Mutating a minibinder against a rhodanese-like protein

The target is a rhodanese-like domain-containing protein from Actinomycetota.

Target sequence: MTDWEHPADAATAAGYFSARLACETDCADVAVARADPDLGGRLVVIDARSADAYAAGHLPGAVRLPEPTVESLAAFGDDALLVTYCWGPHCNGATKLASRIAALGFGVREMLGGVWGWQQEGFELETQS

Starting binder sequence: ELPTREDFAELFREGDADRAFDLAFDRLANGPNAKSPEAIAEFQQEIFKNMYYDGSGYFVASDEMLDLIMRFIQ

All structures and binding effects described here come from prediction rather than measurement.

The first step applies p.Phe48Tyr + p.Met51Glu to the binder, and the variant ranks below the starting design for predicted binding. Binder Phe48 originally rests against target Trp87, Val115, Trp116 and Gln119, while binder Met51 lies against Trp116. Adding a hydroxyl and a charge to this largely nonpolar patch may be costly, although the variant cannot be placed reliably on the target. The starting sequence remains the working design.

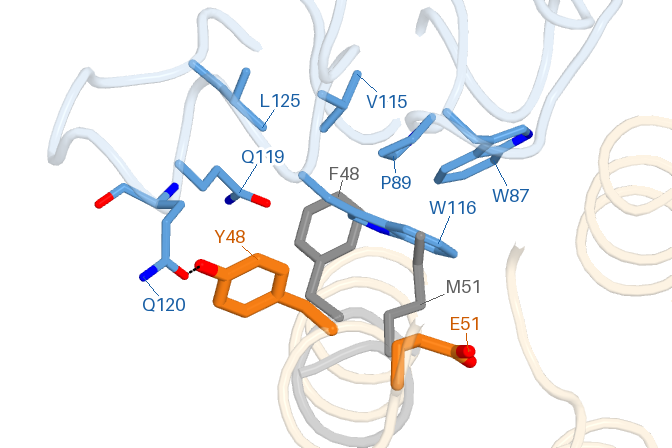
Binder p.Phe48Tyr + p.Met51Glu near target Trp87, Val115 and Trp116, with old side chains gray, new ones orange and target residues blue. Here and below, any dashes link polar atoms that lie close in one sampled model; some don't hold up in repeat predictions, and the text doesn't count them.

Bearing p.Asn30Trp + p.Gly57His, the binder is predicted to bind less strongly, so neither mutation stays. Binder Asn30, on helix 2, hydrogen-bonds to target Asp52, and the binder's loop residue Gly57 grazes target Pro89 and His90. No dependable complex emerges for the variant, but tryptophan may disrupt the polar contact, or the loop may need the flexibility of glycine.

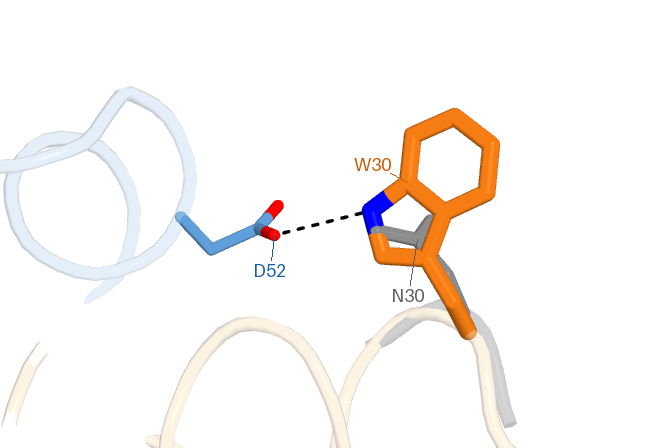
Binder p.Asn30Trp beside target Asp52.

Consider p.Ala41Trp + p.Met51Gln. Relative to the working design, predicted affinity is lowered. Binder Ala41 only brushes target Ala56, and a light contact need not mean there is room for a large ring. Glutamine also puts a polar amide where binder Met51 meets target Trp116. Either could hurt, but the new arrangement is uncertain. The pair is dropped.

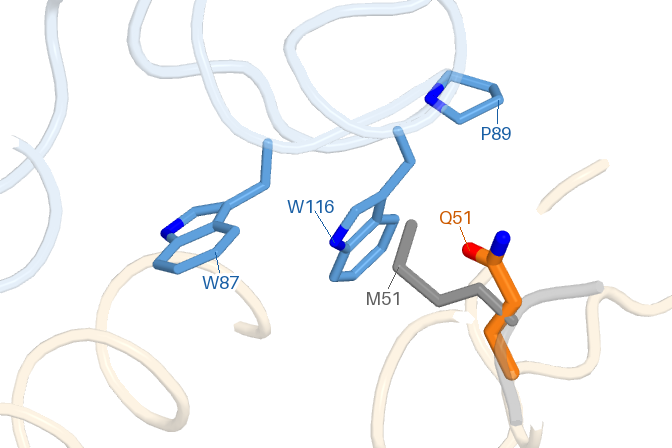
Binder p.Met51Gln with target Trp87, Pro89 and Trp116.

The modelled interaction between the target and the p.Ala17Leu + p.Asn30Ala variant suffers. Binder Ala17 sits at the edge of target His90 and Cys91, where leucine might be crowded. Alanine at binder position 30 cannot supply the side-chain hydrogen bond to target Asp52. Without a trustworthy structure these remain guesses, and the working design stands.

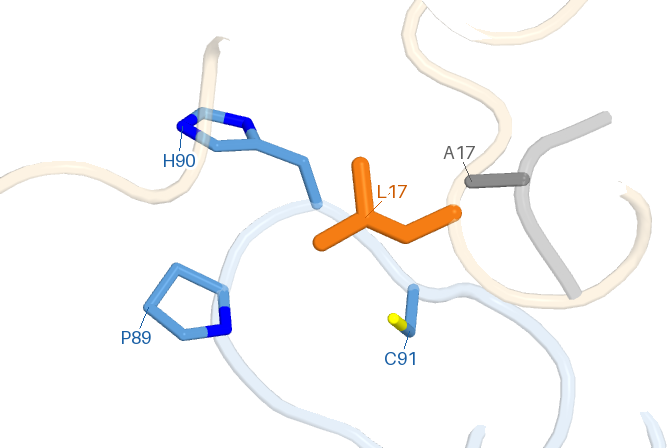
Binder p.Ala17Leu near target Pro89, His90 and Cys91.

Introducing p.Asp18Tyr + p.Met51Arg decreases the computed affinity, and both are discarded. Binder Asp18 lies against target Cys91 and hydrogen-bonds to the backbone of Asn92 and Gly93. A small carboxylate suits backbone amide groups in a way that tyrosine probably cannot match, while arginine brings a charge to the position facing target Trp116. The variant's own contacts are unresolved.

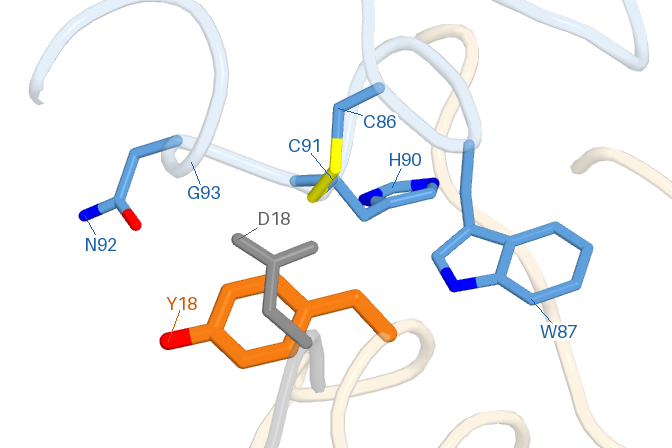
Binder p.Asp18Tyr with target Cys91, Asn92 and Gly93.

Against the working design, p.Asp18Glu + p.Ala29Met ranks lower for predicted binding. Glutamate keeps the charge of binder Asp18 but adds a carbon, which may misalign it with the target backbone at Asn92 and Gly93. Methionine adds bulk where binder Ala29 already meets target Asp52. The model finds no convincing placement, and neither mutation is kept.

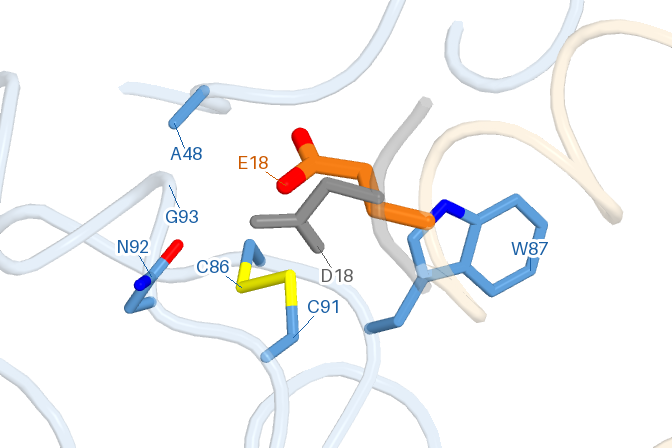
Binder p.Asp18Glu near target Cys86, Cys91, Asn92 and Gly93.

With p.Ile40Phe + p.Gln45Glu, the binder is expected to hold the target less strongly. On binder helix 3, Ile40 skims target Ala56 and Gln45 hydrogen-bonds to target Gln119. The ring may fit poorly, and glutamate, unlike glutamine, normally cannot donate a side-chain hydrogen bond. The new geometry is too uncertain to check either idea, and the starting sequence is retained.

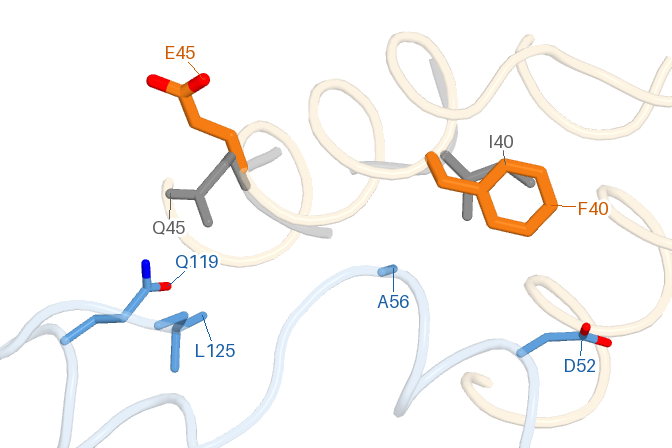
Binder p.Ile40Phe + p.Gln45Glu with target Ala56 and Gln119.

Now take p.Asp22Asn + p.Phe25Met. Predicted affinity is raised, and this becomes the working design. Binder Asp22 simply rests on target Ser50, whereas asparagine also hydrogen-bonds to that residue's backbone and to target Trp87. Binder Met25 keeps the phenylalanine's contacts with target Asp52, Ala53 and Trp87, and binder Ile47 now reaches Trp87 too. A flexible methionine may let the helices settle around this tryptophan, though the two mutations cannot be judged separately.

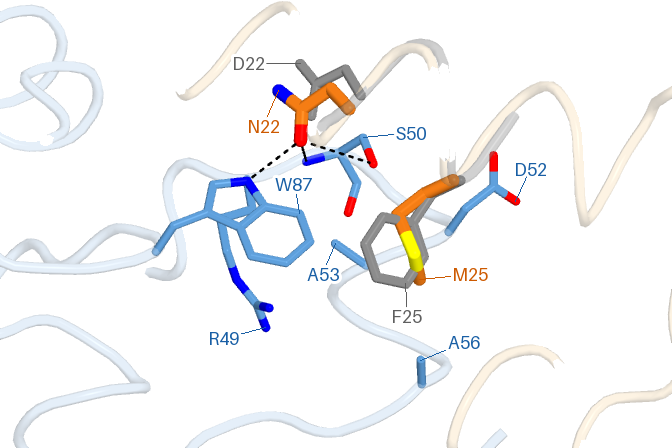
Binder p.Asp22Asn + p.Phe25Met near target Ser50, Asp52, Ala53 and Trp87.

The predicted interaction with the p.Asn22Asp + p.Ile40Leu variant benefits, and both mutations carry forward. The restored binder Asp22 keeps the hydrogen bonds made by asparagine, adds one to the side chain of target Ser50, and lies against target Arg49, whose positive charge should suit it. Binder Leu40 only grazes target Asp52 and Ala56. Aspartate is better connected here than in the starting design, which suggests that its contribution depends on its neighbours.

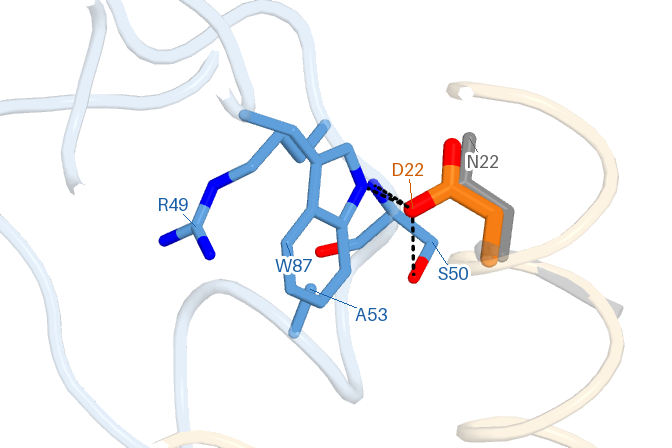
Binder p.Asn22Asp with target Arg49, Ser50 and Trp87.

Introducing p.Asp18Asn + p.Phe59Tyr reduces predicted affinity, so the working design is unchanged. Binder Asn18 touches target Cys86 and Cys91 but lacks aspartate's hydrogen bond to the Gly93 backbone. Binder Tyr59 gives up the packing and backbone hydrogen bond that phenylalanine makes with target His90. Binder Asp22 also loses its bond to the target Ser50 side chain, so the cost may be spread across several sites.

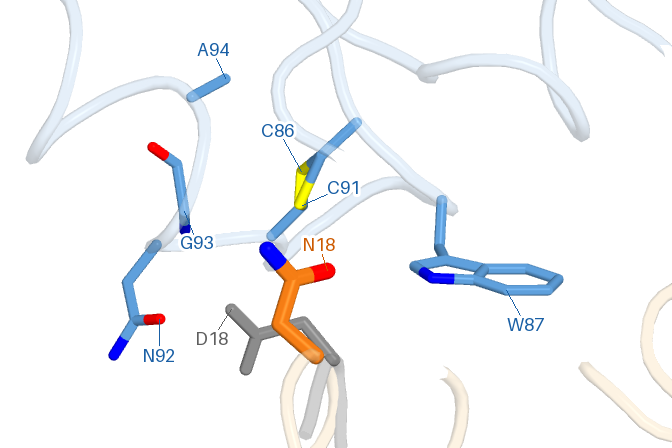
Binder p.Asp18Asn near target Cys86, Cys91 and Gly93.

Compared with the working design, p.Gln44His + p.Phe48Arg ranks far lower for predicted binding and is set aside. Binder Gln44 hydrogen-bonds to target Arg49 and the backbone of target Gly57 while lying against Ala56 and Trp87. Histidine probably cannot reproduce that reach, and arginine places a charge where binder Phe48 covers target Trp87, Val115 and Trp116. No reliable bound arrangement is found.

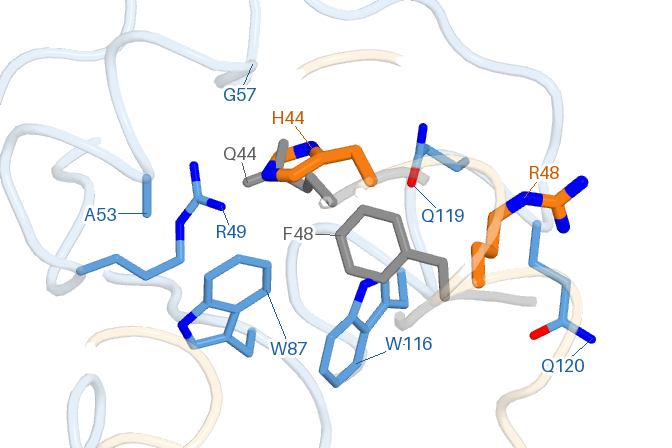
Binder p.Gln44His + p.Phe48Arg with target Arg49, Gly57, Trp87 and Trp116.

Bearing p.Phe48Leu + p.Met51Trp, the binder is predicted to bind more strongly, and the pair is adopted. Binder Leu48 keeps contact with target Val115 and Trp116, including a hydrogen bond from its own backbone to Trp116, but leaves Trp87 and Gln119. Binder Trp51 spreads beyond target Trp116 to Trp87, Gly88, Pro89 and Cys91, and hydrogen-bonds to the Pro89 backbone. Binder Tyr52 also settles against target His90 and Trp116. The broader loop contact plausibly outweighs what the smaller leucine gives up.

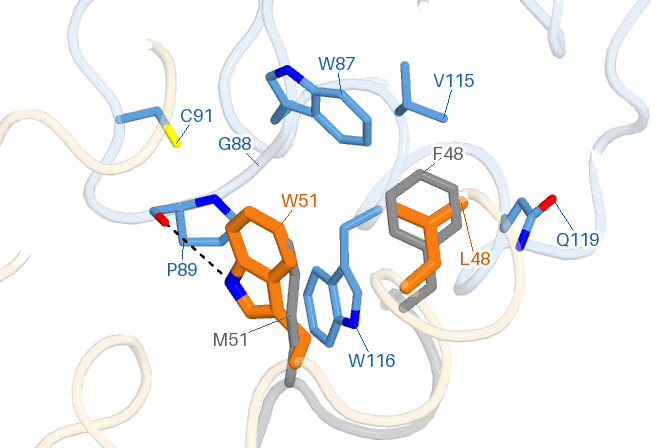
Binder p.Phe48Leu + p.Met51Trp near target Trp87, Pro89, Val115 and Trp116.

With p.Phe21Tyr + p.Trp51Phe + p.Tyr52Glu + p.Phe72Arg, the modelled interaction benefits, and all four enter the working design. Binder Tyr21 retains target Trp87, adds His90 and Cys91, and hydrogen-bonds to His90. Binder Phe51 covers target Trp87, His90 and Trp116 but loses the Pro89 bond. Binder Glu52 gives up the tyrosine's contacts, while binder Tyr53 now meets target Pro89 and hydrogen-bonds to His90. Binder position 72 has no stable target contact before or after. Closer engagement of target His90 may explain the gain, despite lost hydrogen bonds from binder Asp22 to the target Ser50 side chain and from binder Leu48 to target Trp116.

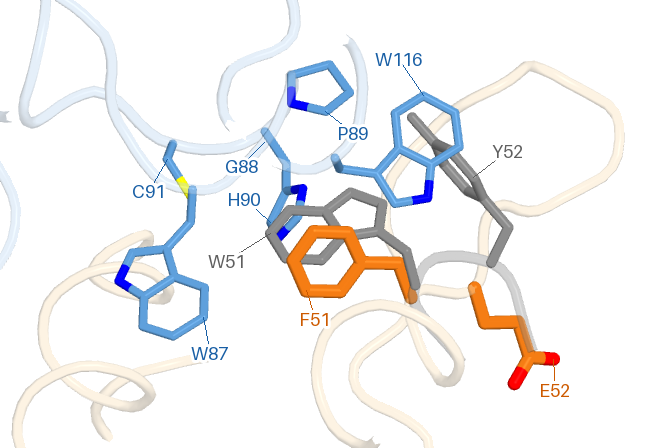
Binder p.Trp51Phe + p.Tyr52Glu with target Trp87, Pro89, His90 and Trp116.

Introducing p.Ile47Phe + p.Leu48Ile sharply decreases predicted affinity, and neither is kept. Binder Ile47 and Leu48 both lean on target Trp87, with Leu48 also reaching target Val115 and Trp116. The replacements are still hydrophobic, so shape is the likelier problem: a bulky ring at 47, or branching close to the backbone at 48. The variant cannot be positioned well enough to tell.

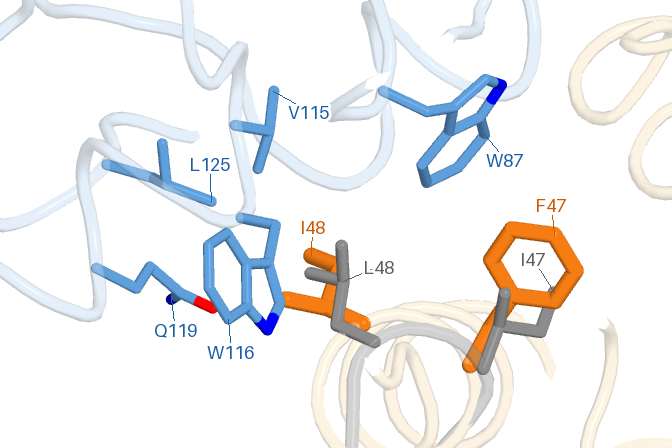
Binder p.Ile47Phe + p.Leu48Ile near target Trp87, Val115 and Trp116.

The p.Gln45Phe + p.Leu48Tyr variant ranks far below the working design for predicted binding and is dropped. Binder Phe45 only brushes target Gln119, to which glutamine hydrogen-bonds, and the salt bridge from binder Asp16 to target Lys96 disappears. Yet binder Tyr48 keeps leucine's partners and adds a hydrogen bond to target Arg49, while binder Asp22 regains its bond to target Ser50. The losses may matter, but the contacts do not explain so large a fall.

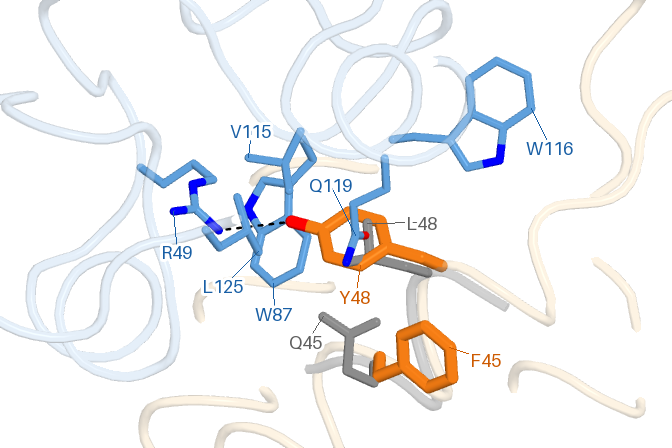
Binder p.Gln45Phe + p.Leu48Tyr with target Arg49, Trp87, Trp116 and Gln119.

Carrying p.Tyr21Phe + p.Met25Phe + p.Gln44Asn + p.Phe51Met, the binder is expected to bind far less strongly, so the working design holds. Binder positions 21 and 51 both lose target His90, while binder Phe25 keeps methionine's partners and adds target Ala56. Binder Asn44 retains only target Ala56, probably being too short to bond to Arg49 and Gly57. The salt bridge to target Lys96 also goes. Gains elsewhere, such as a bond from binder Asp18 to the target Asn92 backbone, apparently do not compensate.

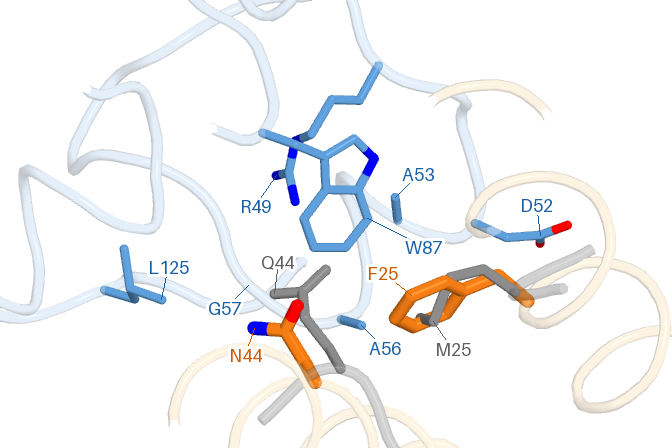
Binder p.Met25Phe + p.Gln44Asn near target Arg49, Ala56, Gly57 and Trp87.

Consider p.Met25Tyr + p.Gln44His + p.Leu48Pro + p.Tyr53Glu. Predicted affinity is greatly lowered, and the set is rejected. Binder Met25, Gln44 and Leu48 all touch target Trp87, and binder Tyr53 engages target Pro89 and His90. Proline probably distorts helix 3, and histidine may forfeit the glutamine's hydrogen bonds, but with four mutations and no credible complex, no single cause can be assigned.

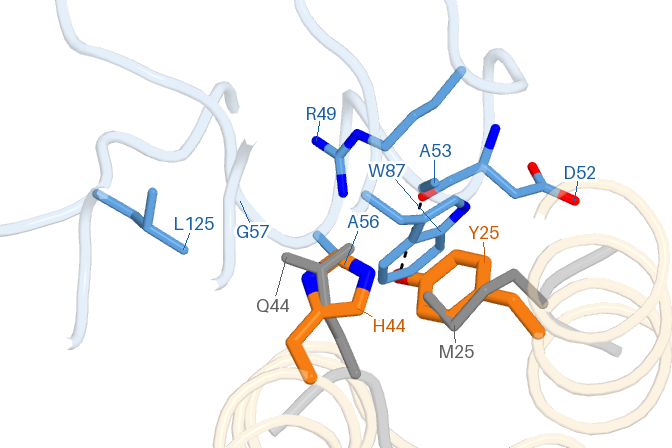
Binder p.Met25Tyr + p.Gln44His with target Arg49, Asp52, Gly57 and Trp87.

The best design overall carries p.Phe21Tyr + p.Phe25Met + p.Ile40Leu + p.Phe48Leu + p.Met51Phe + p.Tyr52Glu + p.Phe72Arg. It ranks far above the start for predicted binding, and its interface is modelled with confidence.

Final binder sequence: ELPTREDFAELFREGDADRAYDLAMDRLANGPNAKSPEALAEFQQEILKNFEYDGSGYFVASDEMLDLIMRRIQ

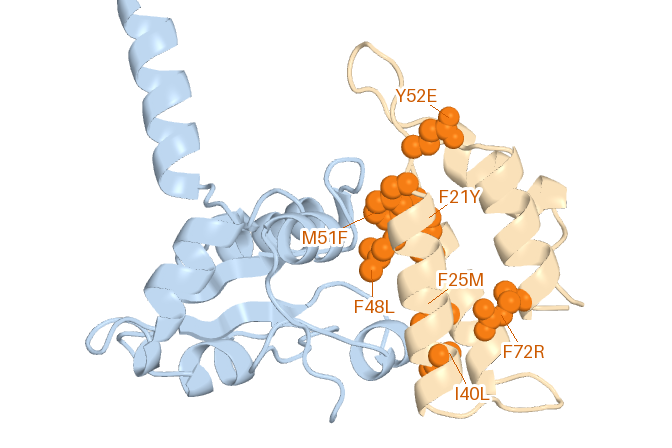
The whole final complex, with the target pale blue, the binder pale orange and side chains that differ from the start as orange spheres.

The predictions favor a binder that surrounds target Trp87 and covers the neighbouring Val115 and Trp116 with well-fitted, mostly nonpolar side chains. Here these are binder Tyr21, Met25, Ile47, Leu48 and Phe51. Leucine at 48 and an aromatic ring at 51 appear in improved designs. Tyrosine, arginine, isoleucine or proline at 48, and glutamate, glutamine or arginine at 51, appear only in poorer ones. Because every step combines mutations, these preferences are inferences.

Around that core, the predictions favor polar groups of the proper length. Binder Asp18 meets the target Gly93 backbone, binder Asp22 meets target Arg49, Ser50 and Trp87, and binder Gln44 bridges target Arg49 and Gly57. Binder Tyr21 and Tyr53 hydrogen-bond to target His90, binder Gln45 bonds to target Gln119, and binder Asp16 pairs with target Lys96. Position 22 also accepts asparagine, but every variant that replaces Asp18, Gln44 or Gln45 fares worse, even when the replacement is chemically similar. The predictions therefore favor keeping those three, avoiding charge against the target's tryptophans, and choosing hydrophobic residues for their shape as well as their size.